The target was bacterial D-aminoacyl-tRNA deacylase.

Target sequence: MRAFVQRVTQASVAVAKEDYERSIEQGFLIFFGVSAFDTEEDYQFILRKIKSLRIFSDEDGKMNLSLKQVNGEILLVSQFTLYGSVKNNNRPSFTNSANPTMATMYYERLISDLSLDYTVKTGIFGADMKVSLLNDGPVSILIDSKEA

Starting nanobody, numbered sequentially along the chain: QVQLVESGGGLVQAGDSLRLSCAASGRTDRLMLTAWFRQAPGKEREFVAAITKASVFTYYADSVRGRFTISKDNAKNTVNLRMNSLKSEDTAIYYCAASLEYSPGLTPRLSEYDYWGQGTQVTVSS

Predicted complex (target, then binder):
Amino acid sequence: MRAFVQRVTQASVAVAKEDYERSIEQGFLIFFGVSAFDTEEDYQFILRKIKSLRIFSDEDGKMNLSLKQVNGEILLVSQFTLYGSVKNNNRPSFTNSANPTMATMYYERLISDLSLDYTVKTGIFGADMKVSLLNDGPVSILIDSKEA
Amino acid sequence: QVQLVESGGGLVQAGDSLRLSCAASGRTDRLMLTAWFRQAPGKEREFVAAITKASVFTYYADSVRGRFTISKDNAKNTVNLRMNSLKSEDTAIYYCAASLEYSPGLTPRLSEYDYWGQGTQVTVSS
Repeated sequence: MRAFVQRVTQASVAVAKEDYERSIEQGFLIFFGVSAFDTEEDYQFILRKIKSLRIFSDEDGKMNLSLKQVNGEILLVSQFTLYGSVKNNNRPSFTNSANPTMATMYYERLISDLSLDYTVKTGIFGADMKVSLLNDGPVSILIDSKEA
Repeated sequence: QVQLVESGGGLVQAGDSLRLSCAASGRTDRLMLTAWFRQAPGKEREFVAAITKASVFTYYADSVRGRFTISKDNAKNTVNLRMNSLKSEDTAIYYCAASLEYSPGLTPRLSEYDYWGQGTQVTVSS
């Protein structure tokens, strides 16, 4: 299971065909992807790491603060292309990505579990989305439950 | 665009059961949340029940918990409300609603929902 986390001063997602726009200020833009082989253990690892990740600067300029400590927001975007492979071809293969039903199940759980402690805003699942962000740092962290 | 059409309303007696169906058509693959609301004469529209796209979560108003069951029929692309032990206070127009997003703390709110059906009348006589 993968969460690609970017530290932002602002981020937004738009789907013009649906007249849909959501934005956050300081916080995380998270691209979330589910593999065909993911289990409950993978989910709990991703959830725990998102909540405990320390990548915000303290008074001394060190990455010691969590999202909670800066009252940051989450923009969560479901992204099956995190499992895109170009190992064999320049066109990505997605054979290791979960089917839509499995991906939606974990996506719903992640929204619910993060919403207990954070303001969570989302894109539209399966839509063509325009995502904009100001990466603050830059800081980009790939959390991969299979590489822990 | 999404269109929602309710069916299954009618006149029943107190204690009876009734099943409502919400048929969704159009771009339904993007709907994350589907709900039932109801509006009795002279009252505000109130939340009844909701179900998420993958059916991982269901929500119920306290007034219907244990009597009503929300479910999905993926083969028919419908969201159903089975209403058992009906009471006269369940008399209302029942509306199907759907949202492009899922916000757990906002599920009962009218403003959460992007699409609405025309409603179906349920009348429960004593």

All structures and outcomes here are computed predictions, and none was measured at the bench.

## Variant 1: T52R + S55K

In the binder's CDR2, T52 hydrogen-bonded to and lay against the target's helical residue E108, which S55 only grazed. With T52R + S55K, predicted binding was greatly weakened relative to the starting design. No reliable pose emerged. Positive charges might seem to suit a glutamate, but these long side chains may have lacked room.

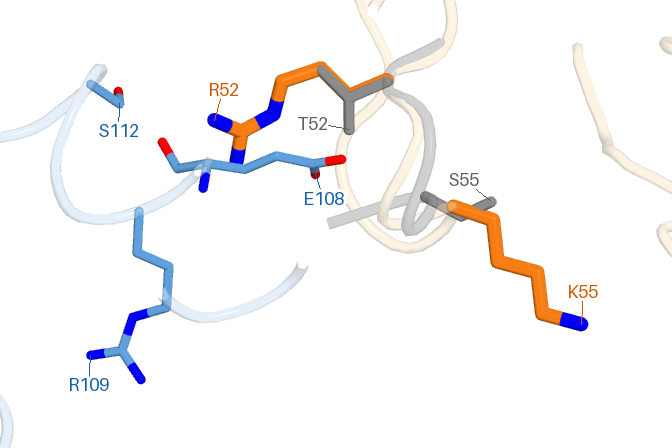
T52R + S55K laid onto the earlier pose near E108, R109 and S112, with old side chains gray, new ones orange and target residues blue. Here and below, any dashes link polar atoms that lie close in one sampled model; the description keeps to bonds found in a majority of the models.

## Variant 2: L100R + Y102S

In CDR3, L100 rested on the target's E18 and I124, and Y102 on E108 and I111. Together, L100R + Y102S appeared to impair modelled binding. R100 hydrogen-bonded to the target's E18 backbone and touched Y20 and I124, but S102 hardly reached I111. The binder's R30 gained contacts, while its P104 left I111 and its Y115 lost a hydrogen bond to E18. Uncovering the hydrophobic I111 probably cost something, though either change could have been responsible.

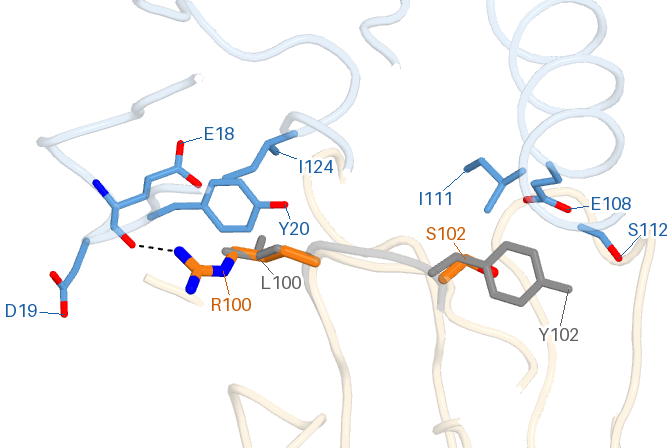
L100R + Y102S with target residues E18, Y20, E108, I111 and I124.

## Variant 3: Y102T

Y102T replaced only the binder's ring against the target's E108 and I111. It was a major setback for predicted binding, and the binder could not be placed with confidence. Threonine was probably too short to cover that stretch of helix.

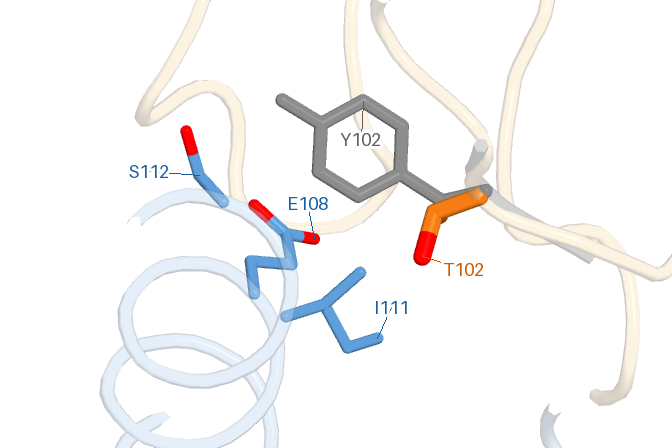
Y102T laid onto the earlier pose beside target residues E108, I111 and S112.

## Variant 4: Y102F

Y102F removed the hydroxyl from that same ring. Once it was made, the predicted interaction was strengthened, and this variant became the current lead. F102 still lay on the target's E108 and I111. The ring seemed sufficient, but the unchanged contacts did not explain the gain.

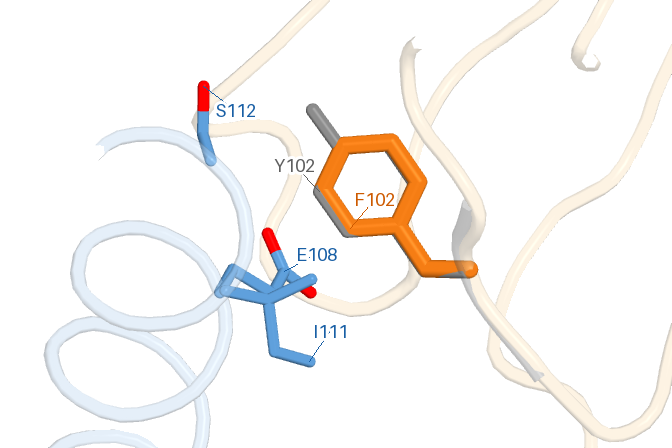
Y102F beside target residues E108, I111 and S112.

## Variant 5: G105K + P108S

Neither G105 nor P108, both in the binder's CDR3, touched the target consistently. In the G105K + P108S variant, the modelled interaction was strengthened, and both changes were carried forward. K105 hydrogen-bonded to the backbone of the target's S115, while the binder's S108 made no lasting contact. The new bond was a plausible cause, but replacing glycine and proline also alters loop flexibility, and neither change was tested alone.

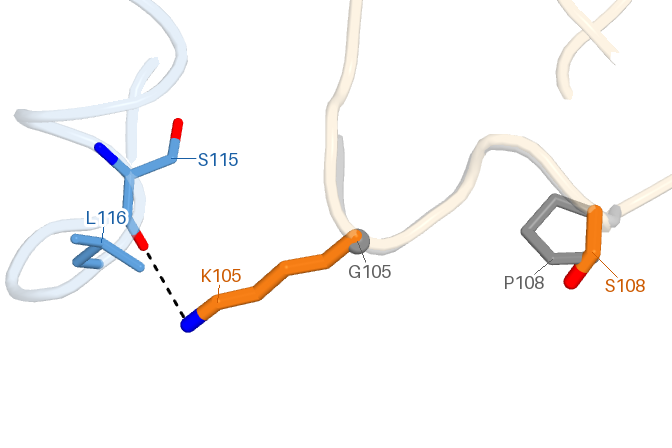
G105K + P108S with target residues S115 and L116.

## Variant 6: S55A + P104R

The binder's S55 brushed the target's E108, while P104, in CDR3, sat against I111, S112 and S115. With S55A + P104R, the binder's predicted grip was sharply loosened. A55 still only brushed E108. R104 hydrogen-bonded to S112 and reached L116, but gave up I111 and S115. Elsewhere, the binder's F102 gained S112 and its V56 lost E108. The new hydrogen bond probably could not replace proline's compact fit, although S55A may have contributed.

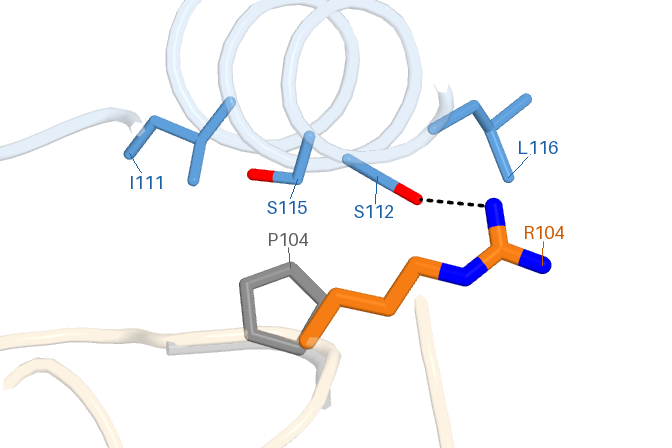
P104R among target residues I111, S112, S115 and L116.

## Variant 7: M32W + F102I

M32, in CDR1, contacted the target's Y107 and F125, and the binder's F102 covered E108 and I111. For M32W + F102I, predicted binding was far weaker than in the current lead, with no dependable pose. Tryptophan may have crowded a site suited to flexible methionine, or isoleucine may have been a poor substitute for a flat ring.

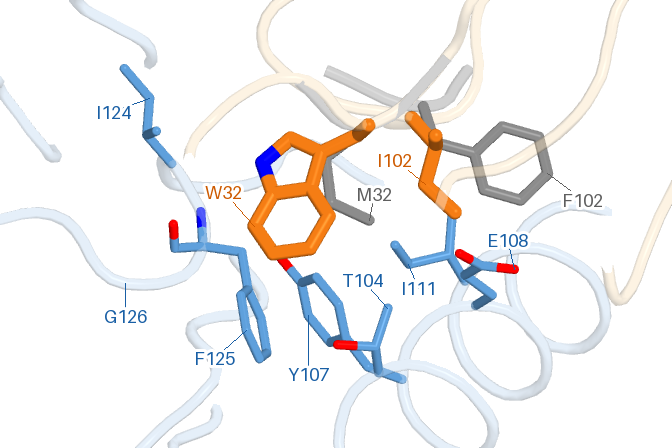
M32W + F102I laid onto the earlier pose near target residues Y107, E108, I111 and F125.

## Variant 8: T52R

T52R, now on its own, replaced the threonine hydrogen-bonded to the target's E108. It appeared to impair modelled binding severely, and again no credible pose was found. Arginine could therefore do this damage without S55K. A short hydrogen-bond donor probably fitted where a long one could not, despite its complementary charge.

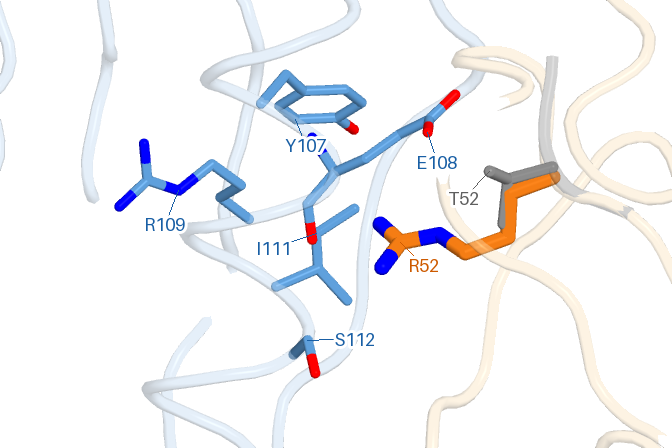
T52R laid onto the earlier pose near target residues Y107, E108 and S112.

## Variant 9: R30S + F57W

R30, in CDR1, formed a salt bridge with the target's E18 and leaned on I124 and A127. F57, in CDR2, lay across E108, R109 and S112. R30S + F57W was a setback for predicted binding. S30 only skimmed I124 and F125, whereas W57 kept phenylalanine's contacts and added a hydrogen bond to the E108 backbone. Losing arginine's charge and reach was the likelier cause, though the changes were not separated.

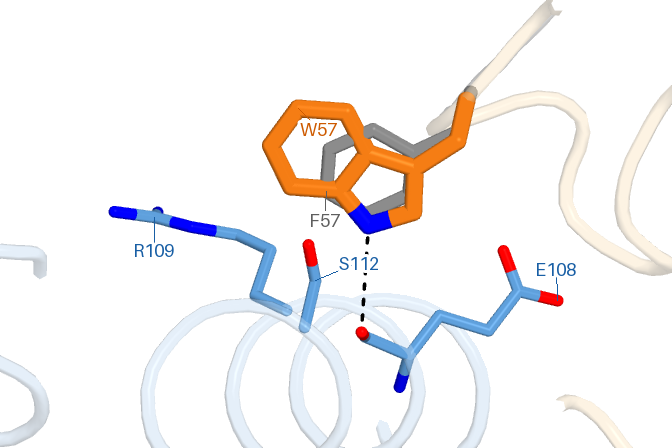
F57W against target residues E108, R109 and S112.

## Variant 10: L106E

The binder's L106, in CDR3, had no persistent contact with the target. Once L106E was made, the predicted interaction stayed about as in the current lead, and the change was not kept. E106 also stayed clear of the target, which probably explained why the charge was tolerated.

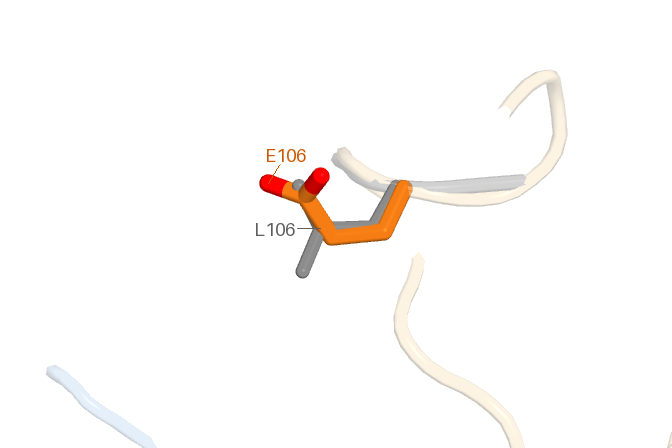
L106E, with no target residue close enough to be drawn.

## Variant 11: P104L

P104L replaced the binder's proline against the target's I111, S112 and S115. In this variant, the modelled interaction was greatly weakened. L104 touched only S115, the binder's K105 lost its hydrogen bond to the S115 backbone, and V56 lost E108. Hydrophobicity was apparently not enough. Proline restricts the backbone, and it may have held the loop in position for its neighbor.

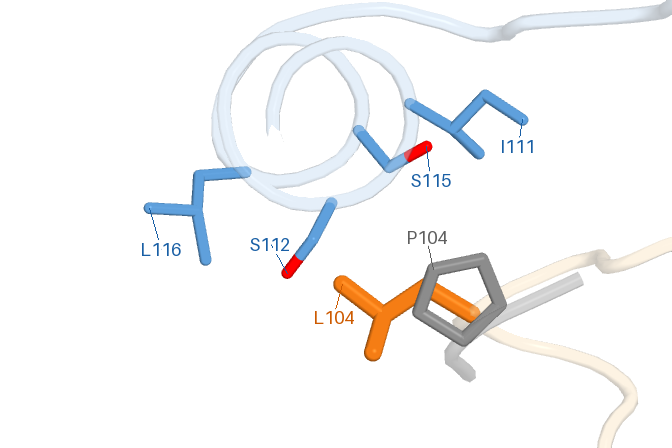
P104L among target residues I111, S112, S115 and L116.

## Variant 12: K53R

K53, in CDR2, rested on the target's T104 and hydrogen-bonded to E108 through its own backbone. With K53R, the binder's predicted grip was kept about as it was, and the current lead stood. R53 retained both contacts and reached F125, while the binder's V56 lost E108. A backbone bond can survive a side-chain swap, which may explain the tolerance.

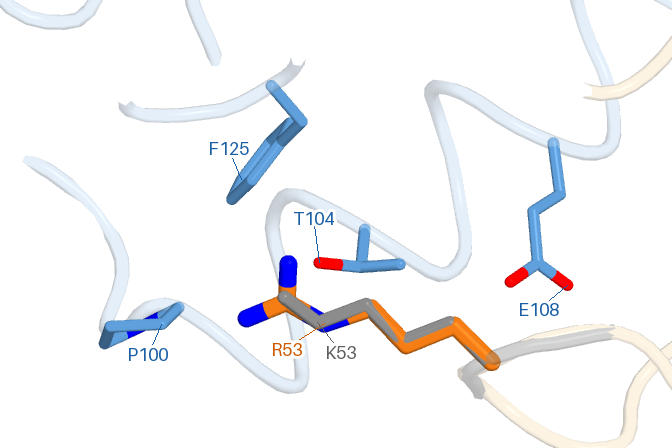
K53R near target residues T104, E108 and F125.

## Variant 13: E101I

E101, in CDR3, lay on Y20 and formed a salt bridge with R22, both on a target strand. With E101I, predicted binding improved, making this variant the current lead. I101 kept Y20 without the salt bridge, while the binder's M32 gained E108 and V56 lost it. Exposed salt bridges often contribute little because water competes for both charges, so a nonpolar side chain against the tyrosine may have been worth more.

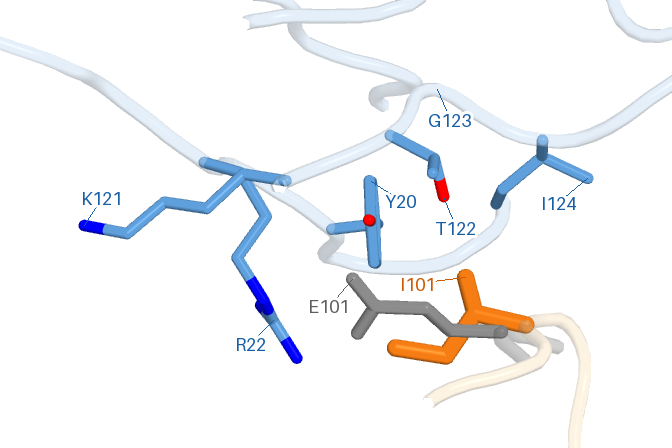
E101I near target residues Y20, R22 and I124.

## Variant 14: P104F

P104F put an aromatic ring where the binder's proline met the target's I111, S112 and S115. It appeared to impair modelled binding heavily. F104 touched S112, S115 and L116 but missed I111, and the binder's K105 again lost its hydrogen bond. Arginine, leucine and phenylalanine had all lost I111, suggesting that larger side chains could not settle where proline did.

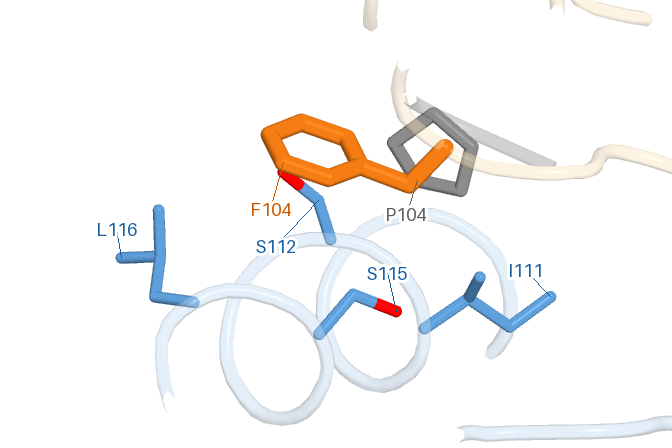
P104F among target residues I111, S112, S115 and L116.

## Variant 15: F102Y

F102Y restored the hydroxyl to the binder's ring on the target's E108 and I111. It was a roughly neutral change for predicted binding, and F102 stayed. Y102 made the same contacts. Phenylalanine's earlier advantage thus seemed to depend on context, with the ring mattering more than the hydroxyl.

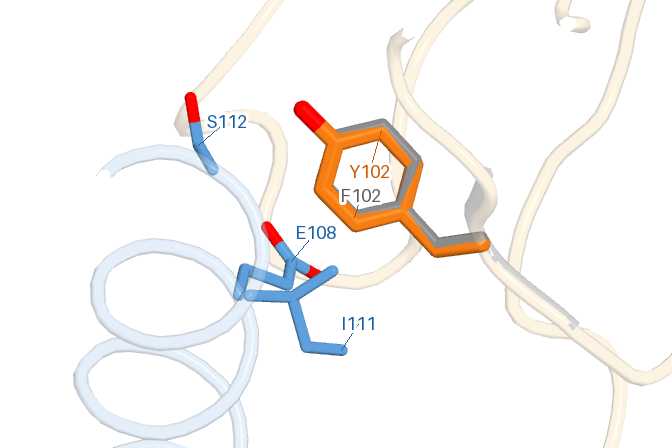
F102Y beside target residues E108, I111 and S112.

## Variant 16: K53R

K53R was tried again, now alongside I101, replacing the lysine that touched the target's T104 and made a backbone bond to E108. The predicted interaction was essentially preserved, and the change was not kept. R53 held those contacts and again added F125, to no evident benefit.

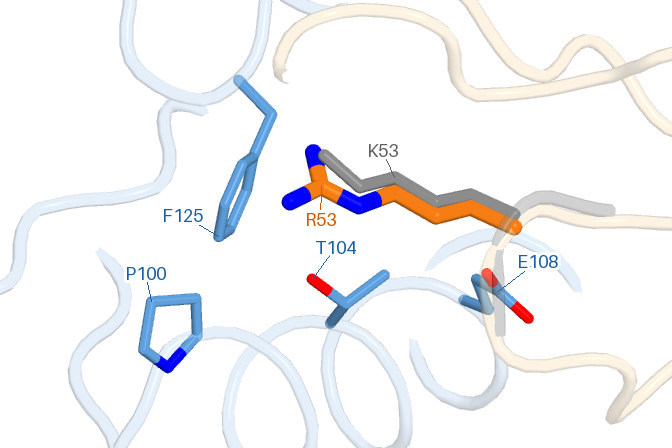
K53R with target residues T104, E108 and F125.

## What the predictions favor

The best design was variant 13, carrying E101I + Y102F + G105K + P108S. It had a confidently modelled interface and was predicted to bind far better than the starting nanobody.

Final sequence: QVQLVESGGGLVQAGDSLRLSCAASGRTDRLMLTAWFRQAPGKEREFVAAITKASVFTYYADSVRGRFTISKDNAKNTVNLRMNSLKSEDTAIYYCAASLIFSPKLTSRLSEYDYWGQGTQVTVSS

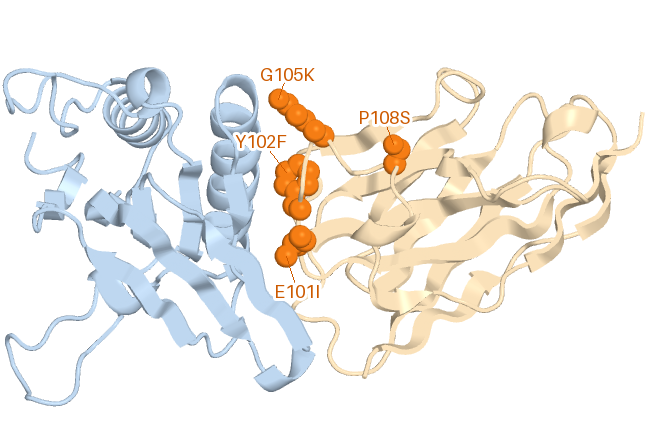
The final complex, with the target pale blue, the binder pale orange and side chains that differ from the start as orange spheres.

The interface centered on the target's helix from T104 to S115. There the predictions favored a short hydrogen-bond donor at binder position 52 for E108, an aromatic ring at 102 over E108 and I111, and proline at 104 against I111, S112 and S115. The backbones of binder residues 53 and 54 also bonded to E108, with M32 and F57 packing nearby. Lysine at 105 reached the target's S115 backbone, though its benefit was seen only together with P108S.

Beside the helix, the predictions favored isoleucine over glutamate at binder position 101, against the target's Y20. R30 and L100, facing the target's E18 and I124, seemed worth keeping, although each was changed only in a pair. Binder position 53 tolerated arginine, and 106 tolerated glutamate.

The changes to avoid were arginine at binder position 52, small or nonaromatic residues at 102, and larger replacements for P104. An added hydrogen bond or a complementary charge did not reliably improve predicted binding, and close fit against the helix appeared to matter more.